# Designing a minibinder for an Enorma PTS EIIA protein

The target is the PTS EIIA type-4 domain-containing protein from Enorma.

Target sequence: MIGLIVTGHAHFATGVTSALELLAGTLQDVAIIDYEGTQAPEELQAEISKAIEGFAEADGVLICTDILGGTPFKCAATIATGDARVRVVTGTNLALLISAYFAHTGATDADALAVQALEEARNGAVKFELAVSAGGDDDEEL

Starting binder sequence: SRTARMYAHARRAFQRLADELEAYLRAQGVSPRDTRQIKQWFLRQARKSLAVIRRGLRIVEAAERRRQQ

Predicted structure:
Amino acid sequence: MIGLIVTGHAHFATGVTSALELLAGTLQDVAIIDYEGTQAPEELQAEISKAIEGFAEADGVLICTDILGGTPFKCAATIATGDARVRVVTGTNLALLISAYFAHTGATDADALAVQALEEARNGAVKFELAVSAGGDDDEEL
Amino acid sequence: SRTARMYAHARRAFQRLADELEAYLRAQGVSPRDTRQIKQWFLRQARKSLAVIRRGLRIVEAAERRRQQ
């Protein structure tokens, strides 16, 4: 099992996980930490470290951050330098979290989970295209 | 099983989104042809997401089987 931490600027973490909840229902083994800009960076880092302590029995922890180089990322990266169980990703989107969340309770390698989730993040960002399909035989239901 | 329920929940959520999209397009006066094409595009994306979900749940199922051995 890999613990998940979602953290980002303002309401990014609560916002993106609320959308994930539409697909997954109540989330398990996920810590959600908003950086609203009133905390000192050290306070945010302490919140993240406390969440990691809640995953003491996990095989690892994956920290999902928003802006590369932002305070959530810097705090997470600092923690990861001192804890080999921790991996950090940036540029979190809904597709990243779908991939990570639905696998995390069975995953045992935070690095492998991070790499997988990043690939699905890139694949799941799509442009709407109203293409005329030559086949036209798609089902009307899932 | 728990993983079967998780998949079914996600599938139902995507199906509801498809139905709501179709109803909205019709209410806005979008042609039946364009409504069908947009819905089919959405369903293709939803199937890709469900495939990702299914792959993740198979990892969970494999881990559960290992705990039973």

All structures and outcomes here are predictions from computer models, not measurements.

## The target's Phe128 loop and Ile98 helix

What does Asp34→Leu/Trp41→Phe do in the binder's second helix?

Prediction: The variant ranks better and becomes the parent sequence, on which further substitutions are made. Trp41 lies against target Val126, Phe128 and Glu129, whereas the smaller Phe41 meets Lys127 and Phe128. Position 34 only grazes target Leu130 either way. A compact ring may suit this loop, but either substitution could be responsible.

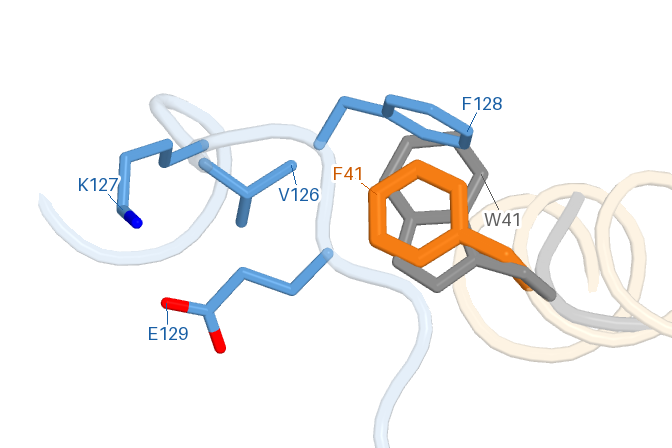
Trp41→Phe beside target Val126 to Glu129, with the old side chain gray, the new one orange and target residues blue. Each close-up shows one of several predicted models, with close polar atoms joined by dashes; the text counts only contacts that most of the models share.

What happens with Ser49→Phe, further along that helix?

Prediction: The modelled interface improves, and Phe49 joins the parent sequence. Serine has no lasting contact with the target, while the ring reaches target Ala95, Ile98 and Gly124. Covering this nonpolar patch probably outweighs the loss of a backbone hydrogen bond between binder Leu57 and target Phe102.

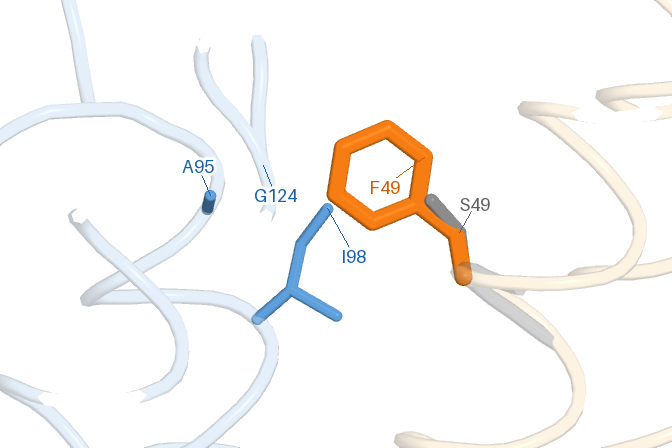
Ser49→Phe with target Ala95, Ile98 and Gly124.

## The target's Leu23 patch and C-terminal tail

How does His9→Tyr fare in the binder's first helix?

Prediction: The ranking is about the same, so the parent sequence keeps histidine. Both rings rest on target Leu23 and Ala24. Tyrosine also reaches Gly25, which apparently adds little.

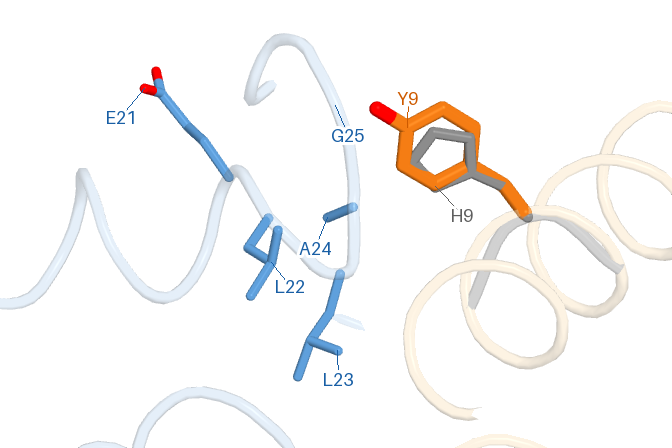
His9→Tyr alongside target Glu21 to Gly25.

What about Phe14→Trp/Ala46→Asn, one substitution in each binder helix?

Prediction: The calculation disfavors the pair, and it is dropped. Trp14 meets target Leu23 as Phe14 does, but Asn46 gives up alanine's contact with target Leu142. Binder Gln15 and Lys39 also lose their hydrogen bonds to the target's tail, so a looser hold on that segment may be the cause.

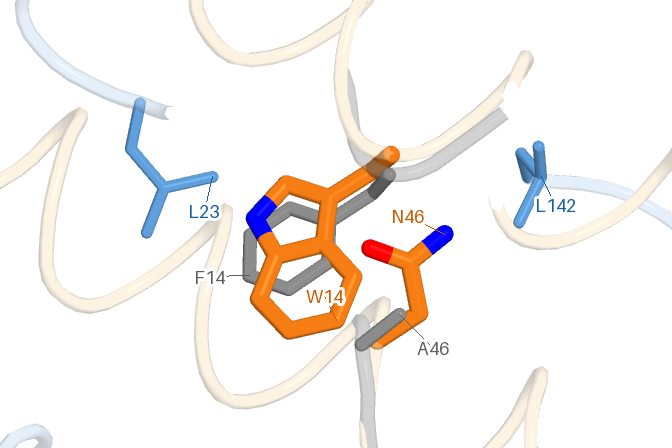
Phe14→Trp/Ala46→Asn with target Leu23 and Leu142.

Does Gln15→Leu, in the first helix, make a difference?

Prediction: The effect is neutral, and the parent sequence stands. Glutamine's hydrogen bond to the backbone of target Leu142 gives way to packing against the same residue. Binder Lys39 lets go of target Glu140, while binder Gln40 and Arg47 gain tail contacts and Leu57 regains its backbone bond to target Phe102. These shifts may cancel out.

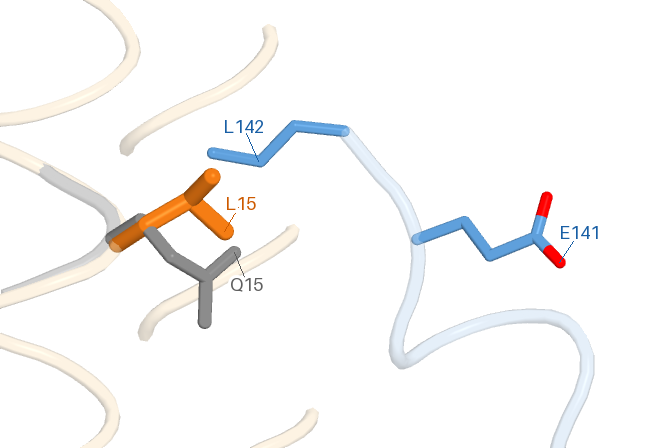
Gln15→Leu near target Glu141 and Leu142.

## The target's helical surfaces and adjoining loops

What follows from Ala10→Val/Phe49→Leu/Gly56→Leu in the binder?

Prediction: This variant ranks far worse and is discarded. It cannot be placed reliably on the target, so only the old contacts offer clues. Phe49 covers target Ala95, Ile98 and Gly124, Ala10 skims target Leu23, and Gly56 skims target Phe102 and Ala103. Losing the ring or crowding either small position could be to blame.

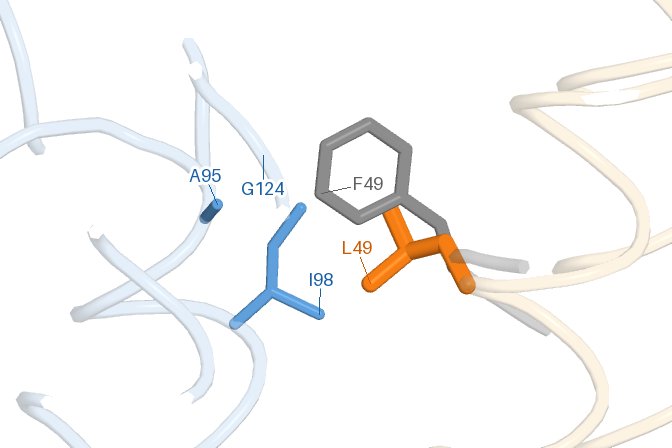
Phe49→Leu with target Ala95, Ile98 and Gly124.

How does the binder respond to His9→Gln/Arg11→Lys/Leu50→Phe?

Prediction: The effect is strongly negative, and none is kept. In the parent sequence, His9 touches target Leu23 and Ala24, while Arg11 and Leu50 lie against target Leu142, with Arg11 also hydrogen bonding to its backbone. Both areas may be disturbed, but the new complex is too uncertain to show how.

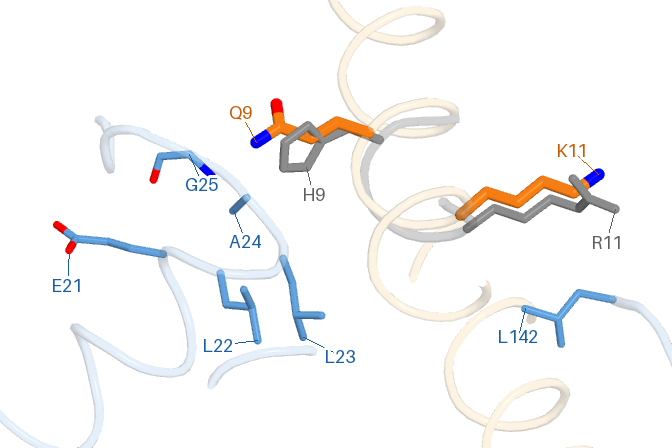
His9→Gln/Arg11→Lys with target Glu21 to Gly25 and Leu142.

What comes of Lys39→Gly/Ile59→Met in the second helix?

Prediction: The ranking hardly moves, and the parent sequence stays. Glycine loses lysine's packing and hydrogen bond at target Glu140. Position 59 shifts from target Gly106 to Ala107, and binder Val60 leaves target Ala103. The Lys39 contact seems dispensable, unless methionine compensates for it.

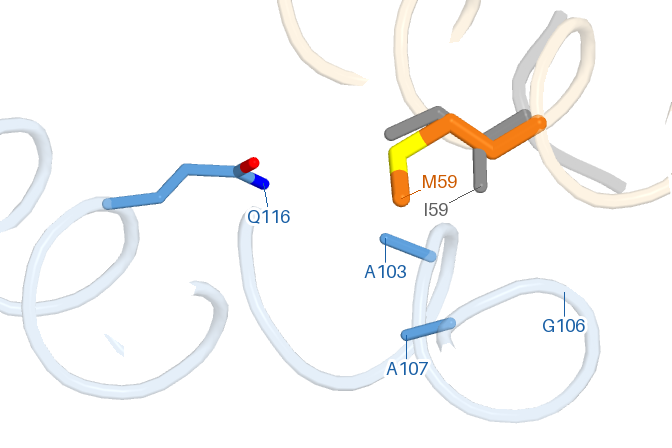
Ile59→Met among target Ala103, Gly106, Ala107 and Gln116.

Where does the binder variant His9→Val/Gln45→Ile/Gly56→Phe rank?

Prediction: It ranks far worse and is set aside, with no trustworthy bound arrangement. In the parent sequence, His9 meets target Leu23 and Ala24, Gln45 meets target Val126, and Gly56 lies near target Phe102 and Ala103. A ring at 56 may not fit, although the two β-branched replacements could also strain the binder's helices.

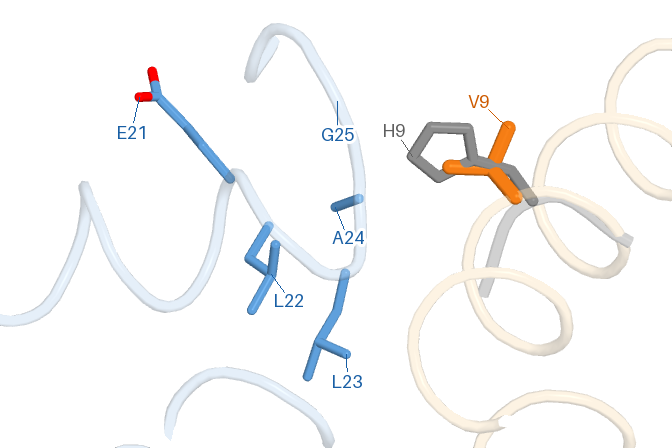
His9→Val beside target Glu21 to Gly25.

What results from Leu17→Val/Phe49→Ile/Leu50→Val across the binder's two helices?

Prediction: The calculation strongly disfavors this variant, and the parent sequence is retained. Of Phe49's contacts with target Ala95, Ile98 and Gly124, isoleucine keeps only Ile98. Val17 loses leucine's light touch on target Leu22, and Val50 no longer reaches target Leu142. Binder His9 also leaves target Ala24. The smaller side chains probably leave these nonpolar surfaces poorly covered, at a cost that binder Leu57's restored backbone hydrogen bond to target Phe102 does not offset.

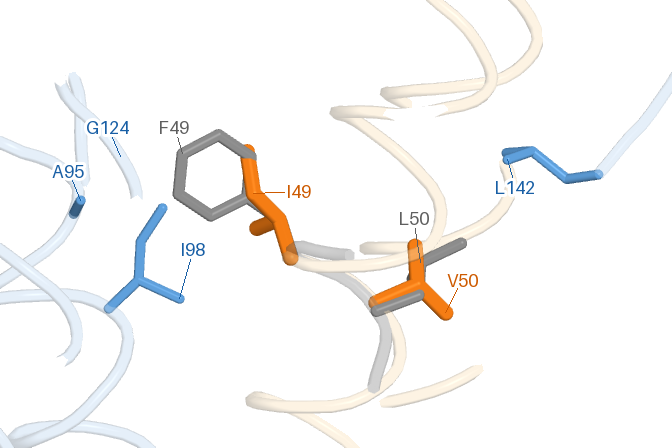
Phe49→Ile/Leu50→Val with target Ala95, Ile98, Gly124 and Leu142.

What does Met6→Arg do near the binder's N-terminus?

Prediction: The calculation has no clear preference, so methionine remains. Met6 leans on target Phe102, whereas arginine only brushes Tyr101, Phe102 and Thr105. Close packing from position 6 appears to matter little.

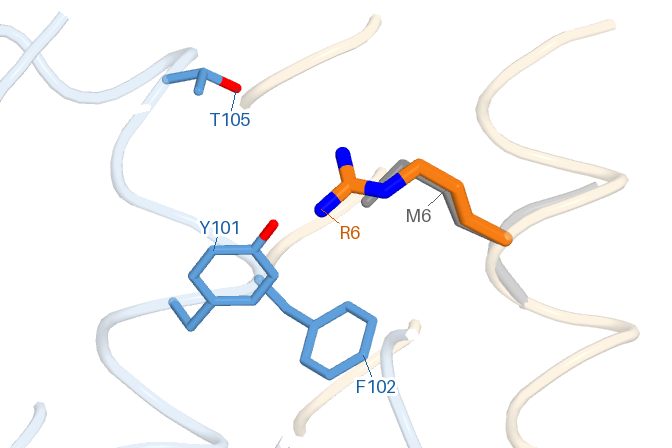
Met6→Arg with target Tyr101, Phe102 and Thr105.

What if the binder carries His9→Tyr/Ile53→Leu?

Prediction: The modelled interface deteriorates sharply, and the pair is rejected. No dependable complex emerges. Because Tyr9 alone is neutral, suspicion falls on position 53, where isoleucine nestles against target Ile98 and Phe102. Leucine is the same size but branches differently, which suggests that shape matters here as well as hydrophobicity.

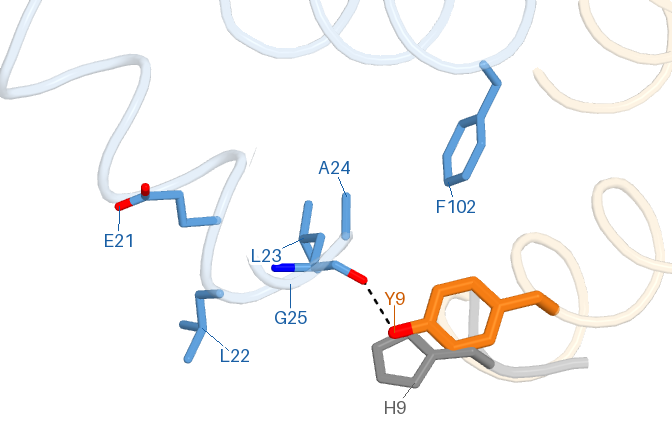
His9→Tyr with target Glu21 to Gly25 and Phe102.

How does Arg11→Lys/Gly56→Asp affect the binder?

Prediction: The pair is strongly disfavored and is not carried forward. Lys11 still touches target Leu142 but lacks arginine's hydrogen bond to its backbone. Asp56 presses against target Phe102 and Ala103 and hydrogen bonds to Gln116. The lost tail bond, or the cost of placing a charge against nonpolar residues, may outweigh these new contacts.

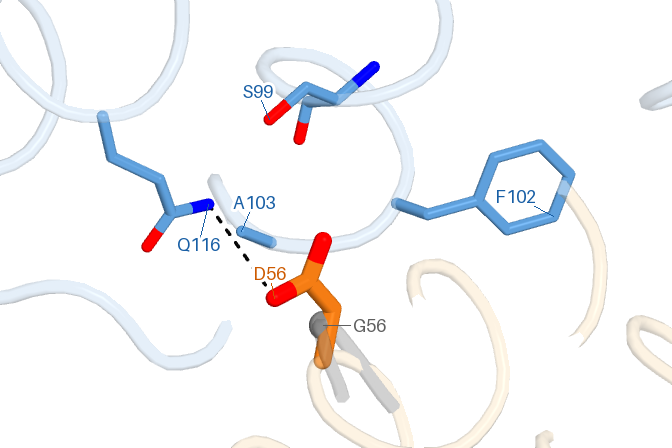
Gly56→Asp among target Ser99, Phe102, Ala103 and Gln116.

What is the effect of Ala10→Leu/Arg11→Leu/Leu57→Ile on the binder?

Prediction: It is strongly negative, leaving the parent sequence unchanged. The original residues sit by target Leu23, Leu142 and Phe102, respectively, but their replacements cannot be located with confidence. A leucine side chain cannot supply Arg11's hydrogen bond, which is one possible cause alongside added bulk at 10 and altered branching at 57.

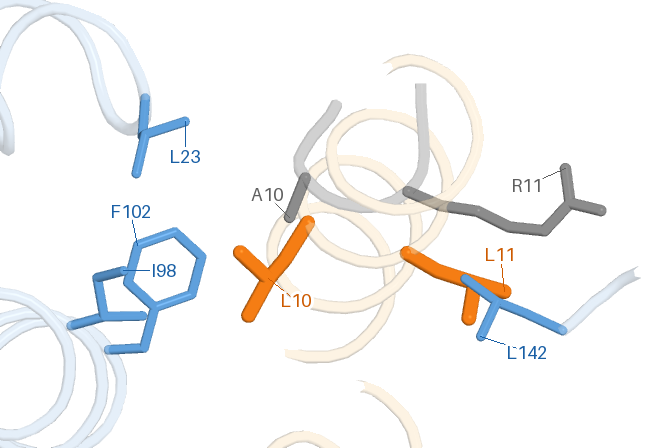
Ala10→Leu/Arg11→Leu with target Leu23, Ile98, Phe102 and Leu142.

How does the binder fare with Met6→Arg/His9→Tyr/Gln37→Leu?

Prediction: The calculation favors this variant, which becomes the parent sequence. Arg6 again makes only light contact around target Phe102, and Tyr9 again extends to target Gly25. In the second helix, Gln37 grazes target Leu130 and Ala131, and Leu37 only Leu130. Arg6 and Tyr9 are each neutral alone, so Leu37 or the combination may be responsible. The contacts do not explain the gain.

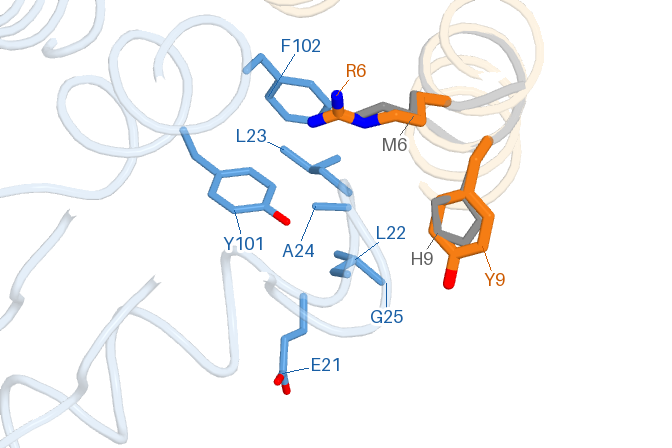
Met6→Arg/His9→Tyr with target Glu21 to Gly25, Tyr101 and Phe102.

What happens to this binder with Gln15→Arg/Leu34→Asp/Gly56→Asn?

Prediction: It ranks far worse, and the substitutions are dropped. Arg15 loses the hydrogen bond to target Leu142, Asp34 loosens the packing that Leu34 now has with target Leu130, and binder Lys39 and Leu43 lose tail contacts. Asn56 meets target Phe102 and Ala103 and hydrogen bonds to Gln116 and the Ser99 backbone. Extra contacts at 56 again accompany a large setback, hinting that glycine suits this spot, though the other losses may contribute.

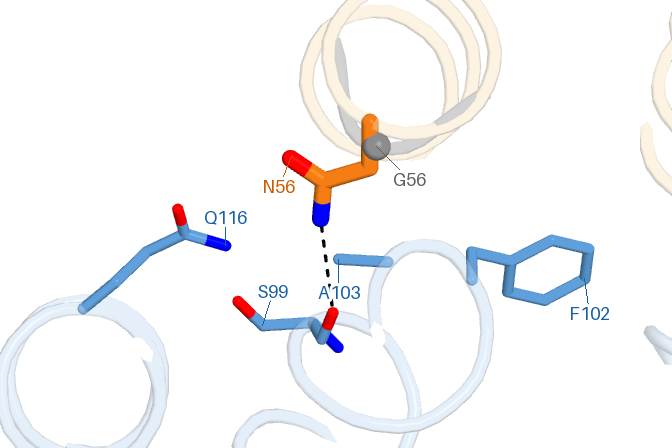
Gly56→Asn among target Ser99, Phe102, Ala103 and Gln116.

## The target's Val126–Leu130 loop

What does Phe41→Trp/Ile59→His do in the binder's second helix?

Prediction: The modelled interface deteriorates, so neither is adopted. Phe41 now rests on target Phe128 alone, while tryptophan adds Val126, Leu130 and a hydrogen bond to the Glu129 backbone. However, His59 scarcely reaches target Gly106, where isoleucine packs, and binder Gln45 and Val60 lose target Val126 and Ala103, respectively. These losses may outweigh the larger ring's reach.

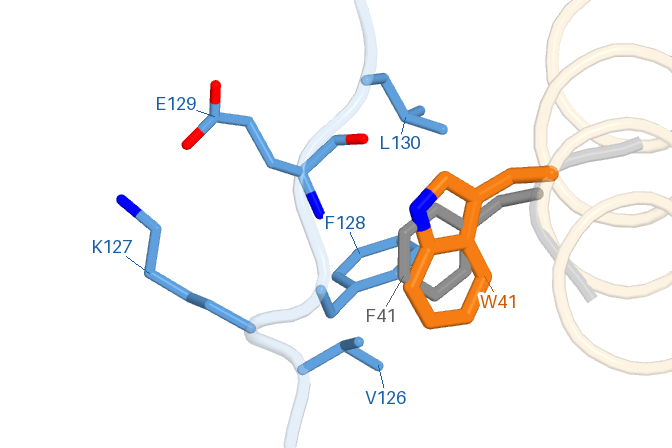
Phe41→Trp beside target Val126 to Leu130.

How does Phe41→Lys/Phe49→Met compare with the parent sequence?

Prediction: It ranks worse, and both phenylalanines stay. Lys41 keeps target Phe128 and adds packing and a backbone hydrogen bond at Glu129. Met49 holds target Ala95 but loses Ile98 and Gly124, and binder Gln45 leaves target Val126. Poorer coverage of the Ile98 patch is a plausible cause, though the substitutions are not tested separately.

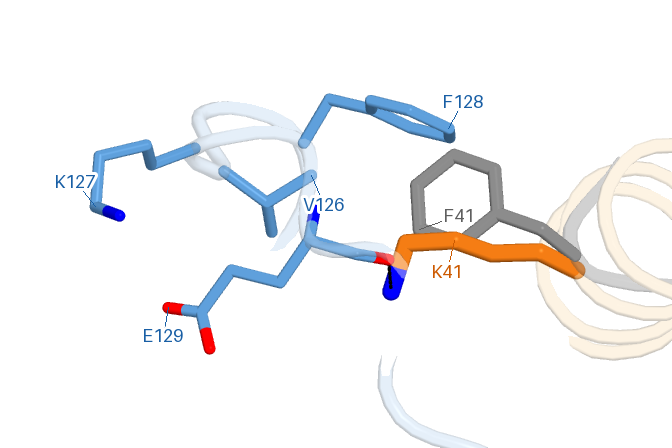
Phe41→Lys beside target Val126 to Glu129.

## The whole interface

The best design carries Met6→Arg/His9→Tyr/Asp34→Leu/Gln37→Leu/Trp41→Phe/Ser49→Phe. It ranks far better than the start, and its interface is predicted with confidence.

Final binder sequence: SRTARRYAYARRAFQRLADELEAYLRAQGVSPRLTRLIKQFFLRQARKFLAVIRRGLRIVEAAERRRQQ

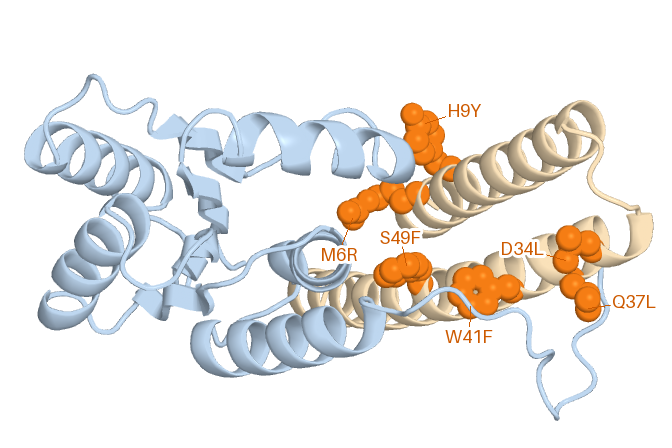
The final complex, with the target pale blue, the binder pale orange and side chains that differ from the start as orange spheres.

The predictions favor well-fitted nonpolar side chains against the target's Ala95–Phe102 surface. Binder Phe49 has the clearest support, and Ile53 appears to need its particular shape. Along the target's Phe128 loop, they favor binder Leu34, Leu37 and Phe41 around the unchanged Ile38, although these gains come only in combinations. The target's Leu23 patch is covered by binder Ala13, Phe14 and either histidine or tyrosine at 9.

The favored designs also hold the target's tail, with binder Arg11, Leu43, Ala46 and Leu50 around Leu142. At the polar edges of the best design, binder Arg47 and Arg55 form salt bridges with target Asp137 and Glu120, respectively, though neither arginine is varied. Binder position 6 accepts methionine or arginine, and 15 glutamine or leucine.

The calculation disfavors every variant that replaces binder Ala10, Arg11, Phe49, Leu50 or Gly56, always alongside other substitutions, so individual blame is uncertain. On balance, the predictions favor an aromatic ring at 49, isoleucine at 53, small residues at 10 and 56, and intact packing around target Leu142, and they argue against trading these for extra hydrogen bonds.